Mutating a nanobody against a cupin

The target was a cupin from Alphaproteobacteria.

Target sequence: MALQHAKSGEVIHLGALAPERGAAGTAALVKSDRFEAIHLVVPAGSTIPPHHVAGYLTLHCLEGRVTLGPTNIALGAGDWVYLERGDQHSVQGIEDARLLLTILFDTPPTP

Starting nanobody, numbered sequentially: QVQLVESGGGLVQPGRSLRLSCAASGYKSIKFYEAWYRQAPGKQRELVASIDIFGKTKYADSVKGRFTISRDNGKNTVYLQMNSLKPEDTAVYYCNVDNGDYWGQGTQVTVSS

A model of the two together, with the target as the first chain:
């Protein structure tokens, strides 16, 4: 059963996500042809291996603490970073963490 | 745009093995959940195996020890190795990505003597 995605104009309270939005685990909030927004749950000691995405991405740490490898960029609550296309980063949980990940896809070909 | 294509199904005798594959195309994001479900005639679709973004796996009790989920991120493909097949495993098997956001069209597995 799919988790609910946000509707256009719907206010999402990232500090207190409902269970159908992925409160206990990683889930997509929005998936579209232009971007995706993902609530990313990273328990302390867990590592998300490097991934390629088709576009730029931003990470906003909502709670907890992570490091991005291999560069060891640290993010705590309130910190924000963007990563360019082609950059591969792992995400390692230092303290139980929640992040908003936004992926901005490359512009599709014009008609 | 995102397409999931299952393959590897077929008719086999009890006790034999099959390996299912699910290839994803057009997927531009990260896959945070990959799973195999199955549905036998007249029954509800049930989870068979899943693997999360950290590599943590879960299995239905009925397949533990016989089935193994795995993935190859370089080929953008998830697998289900099915050993010691039983007639009760007969079903259409579906690939799922991101907790129901994307589904394949299914591949039939039939275990019969």
């Amino acid at each position: 059963m799919a988790l609910q995605h946000a509707k256009s104009g719907e206010v999402i309270h990232l500090g207190a996500l409902a269970p159908e939005r992925g409160a206990a685990g990683t889930a997509a909030l929005v998936k579209s042809d232009r971007f995706e927004a993902i609530h990313l749950v990273v328990p302390a000691g867990s590592t998300i291996p490097p991934h390629h995405v088709a576009g730029y991405l931003t990470l906003h740490c909502l709670e907890g603490r992570v490091t991005l490898g291999p560069t060891n960029i640290a993010l705590g609550a309130g910190d924000w970073v963007y990563l360019e296309r082609g950059d591969q980063h792992s995400v390692q949980g230092i303290e139980d963490a929640r992040l908003l990940l936004t992926i901005l896809f490359d512009t599709p070909p014009t008609p | 745009q995102v397409q999931l294509v299952e393959s590897g199904g077929g008719l086999v005798q009890p006790g034999r093995s099959l390996r299912l594959s699910c290839a994803a195309s057009g997927y531009k994001s990260i896959k945070f959940y990959e799973a195999w479900y199955r549905q036998a005639p007249g029954k509800q679709r049930e989870l068979v195996a899943s693997i999360d973004i950290f590599g943590k796996t879960k299995y239905a009790d009925s397949v533990k020890g016989r089935f193994t989920i795995s993935r190859d991120n370089g080929k953008n493909t998830v697998y289900l190795q099915m050993n010691s097949l039983k007639p009760e495993d007969t079903a259409v098997y579906y690939c799922n990505v991101d907790n129901g956001d994307y589904w394949g069209q299914g591949t039939q597995v039939t275990v019969s003597s």

Every structure and outcome here came from a prediction model, and no binding was measured.

Round 1 made F32Y+I53L+F54L in the nanobody, and predicted affinity increased. In CDR1, F32 had rested against the target's T26, A27 and A28. Tyrosine kept those contacts, reached target K31 and hydrogen bonded to the A28 backbone, something a ring without a hydroxyl cannot do. In CDR2, L53 held on to target I48 and added T26, while the smaller L54 touched only P43 and S46, giving up V42, T47 and I48. The new hydrogen bond may have helped, though no mutation was tested alone. This design became the baseline.

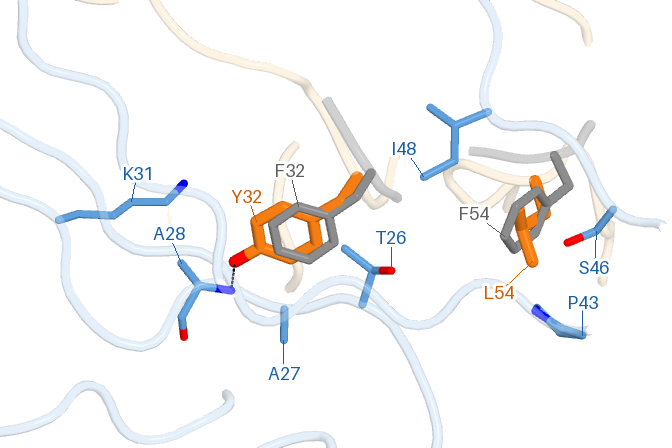
F32Y and F54L near target T26, A28, K31, P43 and S46, with old side chains in gray, new ones in orange and target residues in blue. In every panel, a dashed line is a polar contact in that particular model; a bond that most other predictions lack is treated as absent in the text.

Round 2 tried K28R in CDR1, which raised predicted affinity. The lysine had lain against target A54 and F105, with a backbone-to-backbone hydrogen bond to A54. Arginine preserved all of this, touched P109 and added hydrogen bonds to the backbone of target D33 and T107. The charge was unchanged, so the gain probably came from arginine's longer reach and its broad tip, rich in hydrogen bond donors. R28 joined the baseline.

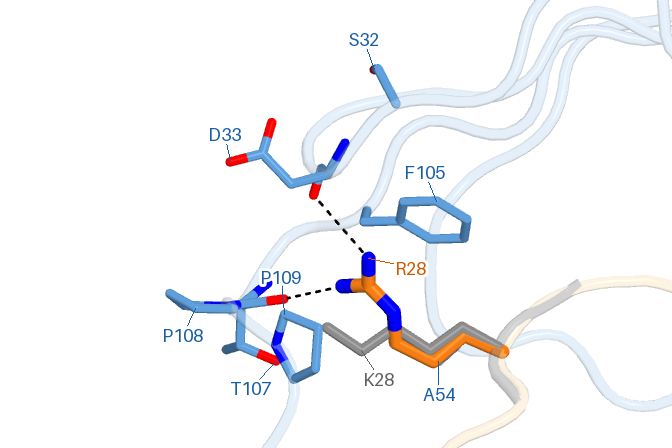
K28R beside target D33, A54, F105, T107 and P109.

With S29K+Y32I+D98Q in round 3, predicted affinity fell sharply. In the baseline, S29 hydrogen bonded to target E36, Y32 bonded to the A28 backbone, and D98 in CDR3 formed a salt bridge with target K31. The mutations removed both hydroxyls and the negative charge. The variant could not be placed reliably, so what the new side chains touched was unknown.

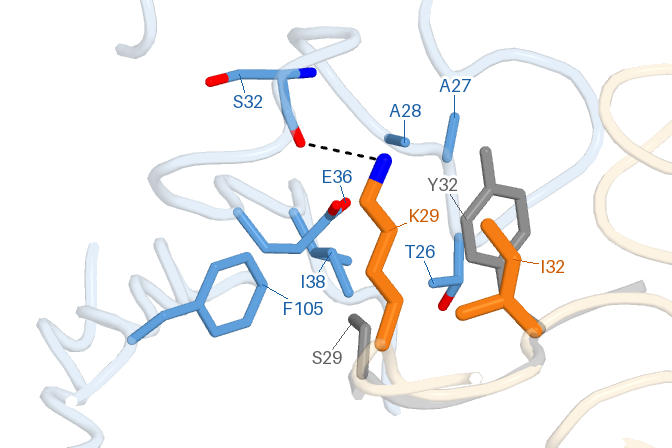
Y32I and S29K with target T26, A27, A28, E36 and F105.

Round 4, Y32N+Y33H+L53A, brought a large decrease in predicted affinity. The nanobody's Y33 had no consistent target contact, but Y32 and L53 both leaned on target T26, and L53 also on I48. Asparagine and alanine are much smaller and may have left that surface uncovered, although there was no trustworthy bound structure to check.

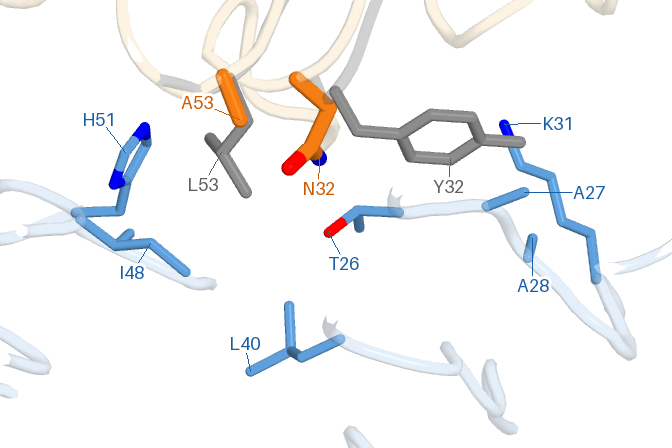
Y32N and L53A, laid onto the baseline's pose, near target T26, A28, K31 and I48.

Predicted affinity dropped steeply for S29M+Y33F+D98A in round 5. Methionine lacks the hydroxyl that S29 offered target E36, and alanine cannot pair with target K31 as D98 did. Y33F altered a residue with no steady contact. Either polar loss could have mattered, but the binding mode was too uncertain to tell.

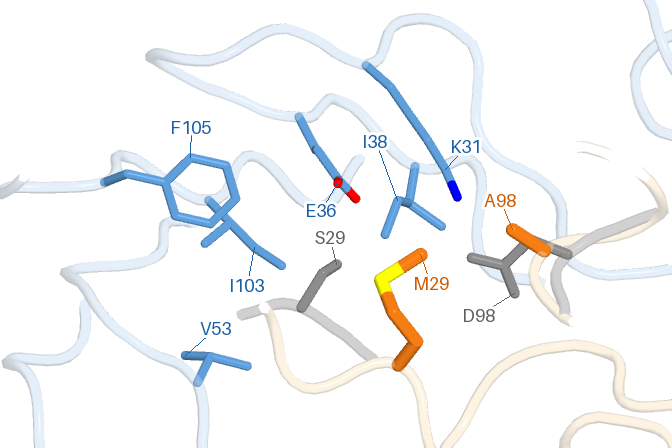
S29M and D98A, laid onto the baseline's pose, with target K31, E36, I38 and F105.

Round 6 combined R28Y+S29R+L54D, and predicted affinity decreased greatly. Tyrosine replaced the arginine that bonded to the target backbone, a bulky arginine replaced the serine at target E36, and aspartate put a charge where leucine had touched target P43 and S46. An arginine near a glutamate might seem attractive, but no dependable complex emerged to show such a pair.

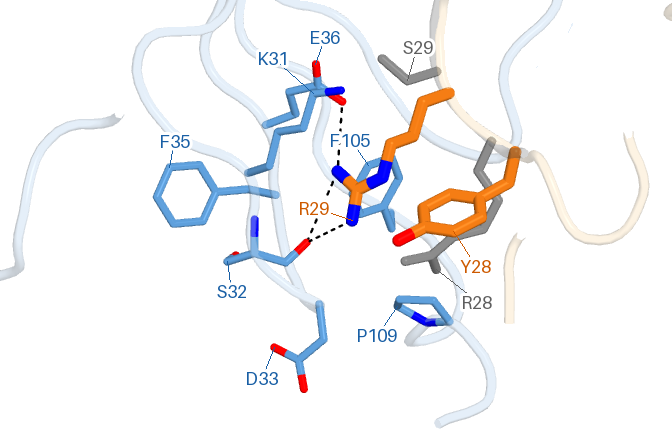
R28Y and S29R near target K31, D33, E36 and F105.

In round 7, K31M+L54I+N99Y increased predicted affinity. The nanobody's residue 31 made no steady target contact as either lysine or methionine, and I54 touched target P43 and S46 just as leucine had. The clearest change was in CDR3, where N99 had touched target M1 and the larger Y99 lay against L3 and A27, nonpolar partners that suit a ring. Framework residue N73 also came into contact with target H51. The gain could not be assigned to any one mutation, and all three were carried forward. In this new baseline, R28 kept its bond to target D33 but no longer reached T107 or P109.

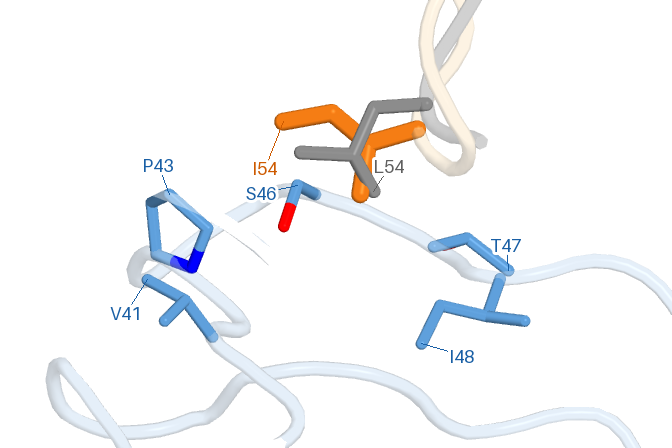
L54I next to target P43, S46, T47 and I48.

R28P, alone in round 8, lowered predicted affinity. Proline retained the backbone hydrogen bond with target A54 and the contact with F105, but lost the packing against A54 and the bond to the D33 backbone. Its short ring has no hydrogen bond donor and also constrains the loop. Together with round 2, this suggested that arginine's side chain contributed beyond what the backbone supplied.

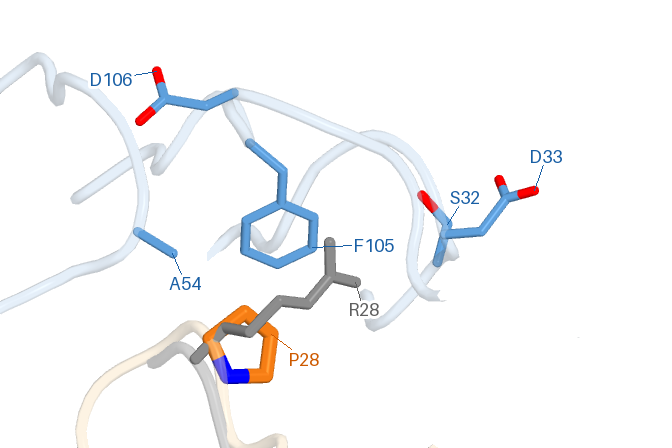
R28P with target D33, A54 and F105.

Round 9 tested Y99R and left predicted affinity essentially unchanged. Tyrosine had packed against target L3 and A27. Arginine stayed on L3, gave up A27, and gained a backbone-to-backbone hydrogen bond with L3 and a bond to the T26 backbone. Elsewhere, Y32 lost touch with target K31, and L53 with T26. The new bonds apparently just offset the lost packing, and the baseline kept Y99.

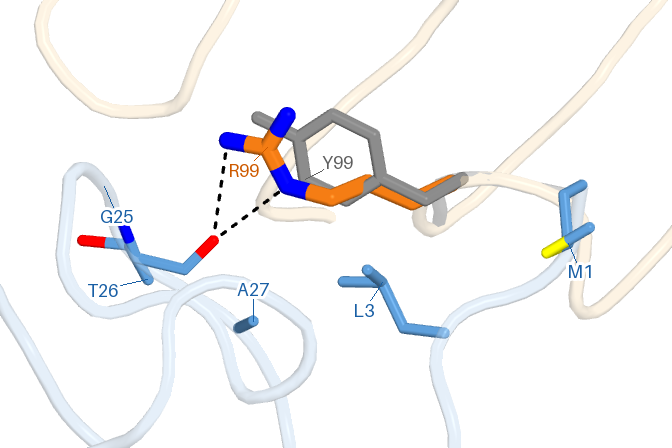
Y99R beside target L3, T26 and A27.

Y27F+R28P+D98S followed in round 10, with a large drop in predicted affinity. The nanobody's Y27 had only grazed target K31, and F27 made no steady contact. P28 touched A54 but had none of arginine's hydrogen bonds, and S98 merely brushed target K31 where aspartate had formed a salt bridge. Neighbors rearranged too, with I30 moving from target I38 to I103. The decrease exceeded that of R28P alone, plausibly because of the missing salt bridge.

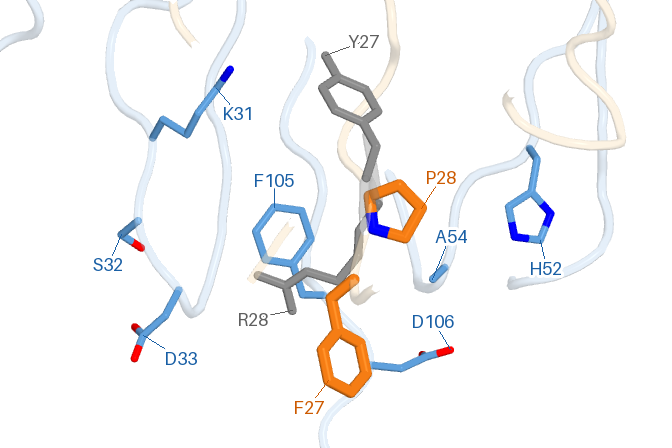
R28P and Y27F near target K31, D33, A54 and F105.

Round 11 introduced R28S+S29G+L53W, and predicted affinity was much lower. Tryptophan kept leucine's contacts with target T26 and I48 and extended to the hydrophobic L40 and L101. In CDR1, however, S28 touched only F105, without the bonds to D33 and A54, and G29 lost the hydrogen bond to E36. Any benefit from the larger ring was seemingly outweighed, and its own effect remained unknown.

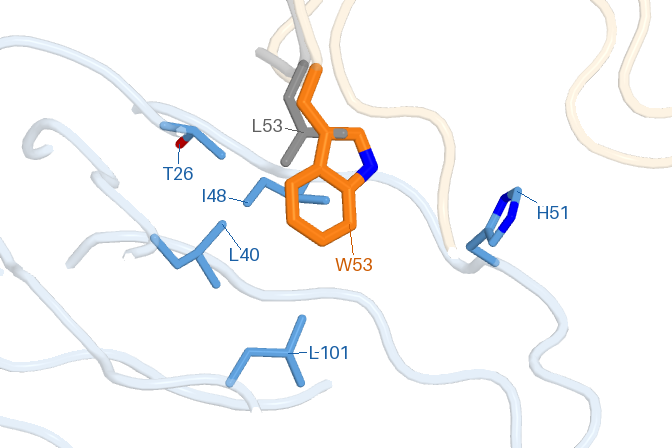
L53W among target T26, L40, I48 and L101.

For Y27T+S29P+D98L in round 12, predicted affinity decreased sharply. Y27 had contributed little direct contact, but proline removed the S29 hydroxyl facing target E36 and could have distorted CDR1, while leucine took away the charge that paired with target K31. These explanations rested on the baseline's contacts, since the variant's position on the target was uncertain.

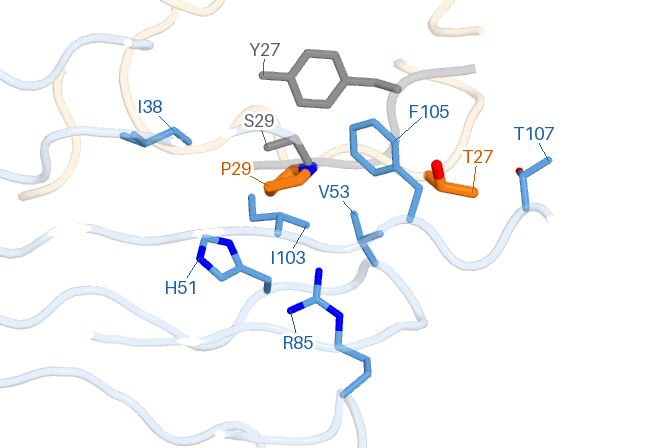
S29P and Y27T with target I38, H51, V53 and F105.

Round 13 made the single mutation I54Y, and predicted affinity decreased. Isoleucine had touched target P43 and S46. Tyrosine kept P43, traded S46 for I48, and hydrogen bonded to T26 and the V41 backbone. Meanwhile, Y99 lost target A27 and Y102 picked up target K31. The contacts did not readily explain the decrease, a reminder that added hydrogen bonds need not improve a design. I54 stayed.

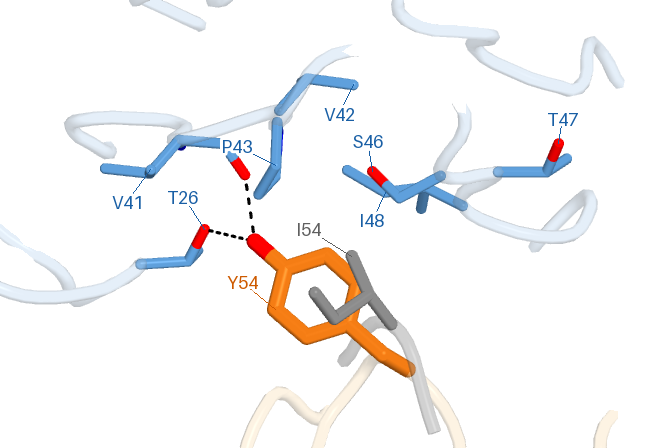
I54Y near target T26, V41, P43, S46 and I48.

A large fall in predicted affinity came with I54F+G55L+D101E in round 14. F54 spread beyond target P43 and S46 to V42, T47 and I48, and L55 reached P49 where glycine had no steady contact. In CDR3, the longer E101 kept aspartate's hydrogen bond to target H5 but lost its salt bridge with K31. I30, Y32 and L53 each lost some packing as well. The bulkier CDR2 may have unsettled the fit elsewhere, though the missing salt bridge was another candidate.

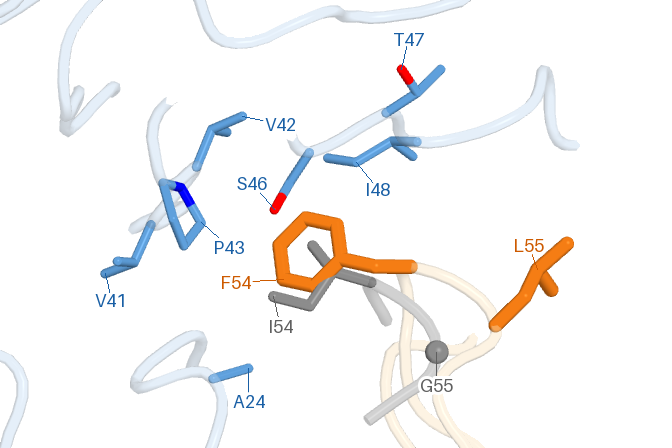
I54F and G55L with target V42, P43, S46, T47 and I48.

Round 15, Y32F+L53I+I54F, restored the starting residues at these positions and reduced predicted affinity substantially. F32 lost the hydrogen bond to the target's A28 backbone and the contacts with A28 and K31, while picking up I38. I53 lost T26, and F54 regained its broad footprint. N73 also left target H51, and Y99 left A27. The result agreed with round 1 without separating the three positions.

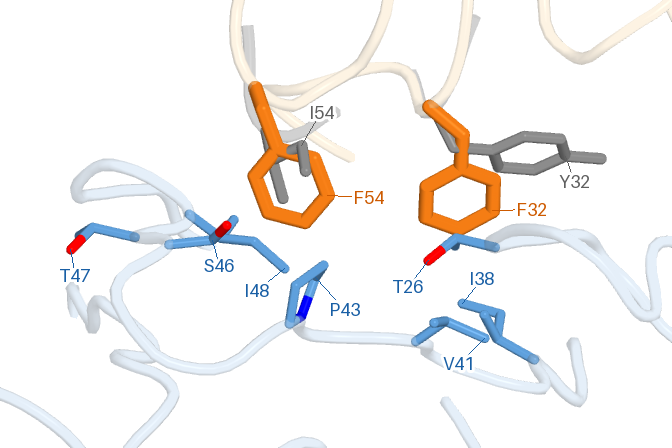
Y32F and I54F near target T26, I38, P43, S46 and I48.

In round 16, L53I+I54F+D101E sent predicted affinity far below the baseline's. I53 again lost target T26, and F54 again covered V42, T47 and I48. This time E101 kept the salt bridge with target K31, but over in CDR1, R28 lost its hold on D33 and A54. The decrease thus occurred with both Y32 and that salt bridge present, hinting that the CDR2 pair changed how the whole nanobody sat.

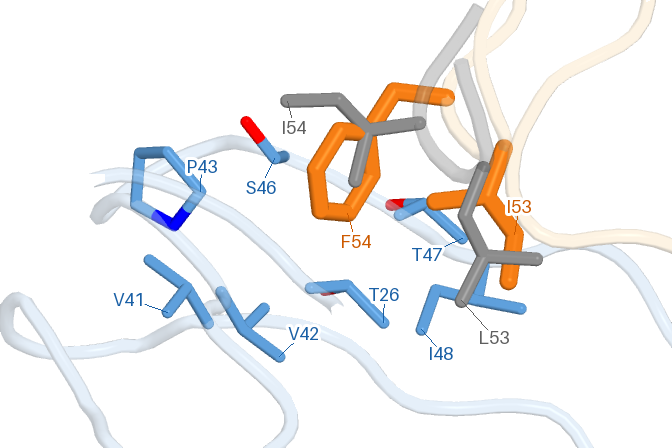
I54F and L53I beside target T26, V42, P43, T47 and I48.

Round 17 tried L53Q+D98L+Y99K, which greatly decreased predicted affinity. Glutamine put a polar group where leucine had met target T26 and I48, L98 could not form a salt bridge with target K31, and lysine replaced the ring on target L3 and A27. Round 9 had shown that position 99 could accept a positive charge, making the other two mutations likelier causes, but no reliable placement was available to confirm it.

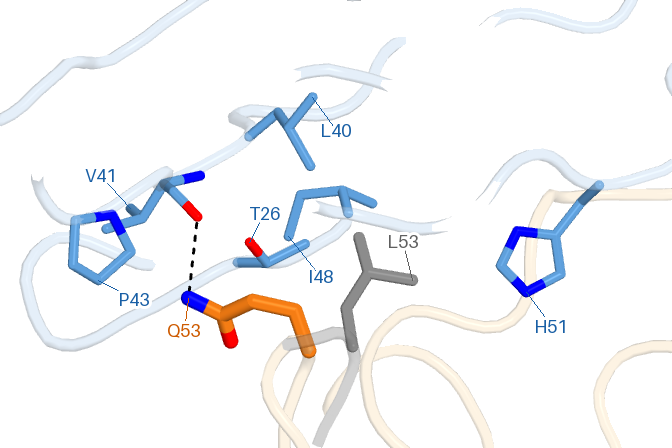
L53Q with target T26, L40, I48 and H51.

Predicted affinity also fell heavily in round 18, with I30L+I54K+D101N. Leucine changed the shape of a side chain fitted against target I38 and H51, and lysine brought a charge to the spot beside target P43 and S46. Asparagine neutralized D101, ruling out its salt bridge with target K31. The modelled complex was too uncertain to reveal which change mattered.

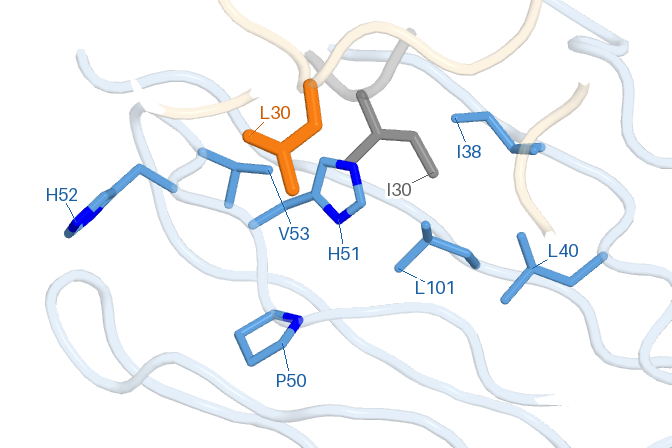
I30L, laid onto the baseline's pose, near target I38, L40, H51 and V53.

Round 19 made S29D by itself, and predicted affinity decreased sharply. Serine had hydrogen bonded to target E36, whereas aspartate in the same place would face a like charge. The nanobody shifted, with D29 settling against target H51 and H52 and bonding to the H52 backbone. R28 left D33 and A54 and formed a salt bridge with E36, but also came close to the positive target K31. Repulsion from E36 probably drove the move, and the new contacts did not make up for the old.

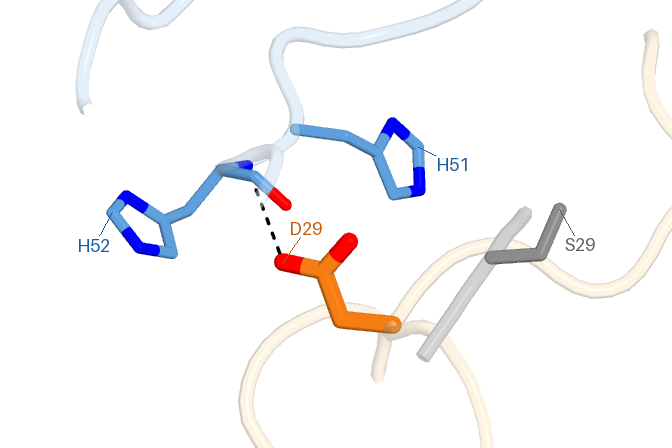
S29D beside target H51 and H52, with the baseline nanobody laid onto the variant's pose.

The best design overall was the baseline from round 7, which differed from the start by K28R+K31M+F32Y+I53L+F54I+N99Y. Its predicted affinity was much higher than the starting nanobody's, and its interface was modelled with confidence.

Final nanobody: QVQLVESGGGLVQPGRSLRLSCAASGYRSIMYYEAWYRQAPGKQRELVASIDLIGKTKYADSVKGRFTISRDNGKNTVYLQMNSLKPEDTAVYYCNVDYGDYWGQGTQVTVSS

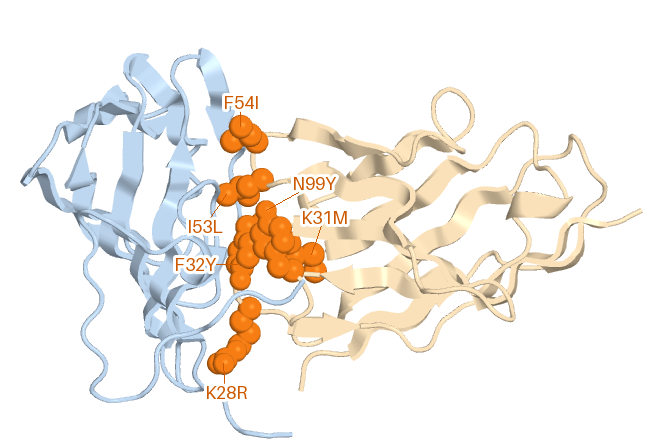
The whole final complex, with the target in pale blue, the nanobody in pale orange and the side chains that differ from the start as orange spheres.

In CDR1, the predictions favored arginine at 28, lying against target A54 and F105 and bonding to the D33 backbone, over lysine or proline. They favored a small, neutral hydrogen bond donor at 29, where serine met target E36. Every variant that replaced it did much worse, although only aspartate was tested alone. Isoleucine at 30 packed against target I38 and H51, and tyrosine at 32 covered target T26 to A28 while bonding to the backbone.

In CDR2, the favored side chains were medium-sized and aliphatic, with leucine at 53 against target T26 and I48, and isoleucine or leucine at 54 against P43 and S46. In CDR3, aspartates at 98 and 101 paired with target K31, and D101 also bonded to H5. Changing either always accompanied a large decrease in predicted affinity, though always alongside other mutations. Position 99 was more forgiving, taking tyrosine or arginine against target L3.

The predictions argued against a negative charge facing target E36, against proline at 28, and against giving up the aspartates around target K31. They also disfavored an aromatic ring at 54, even though it touched more of the target.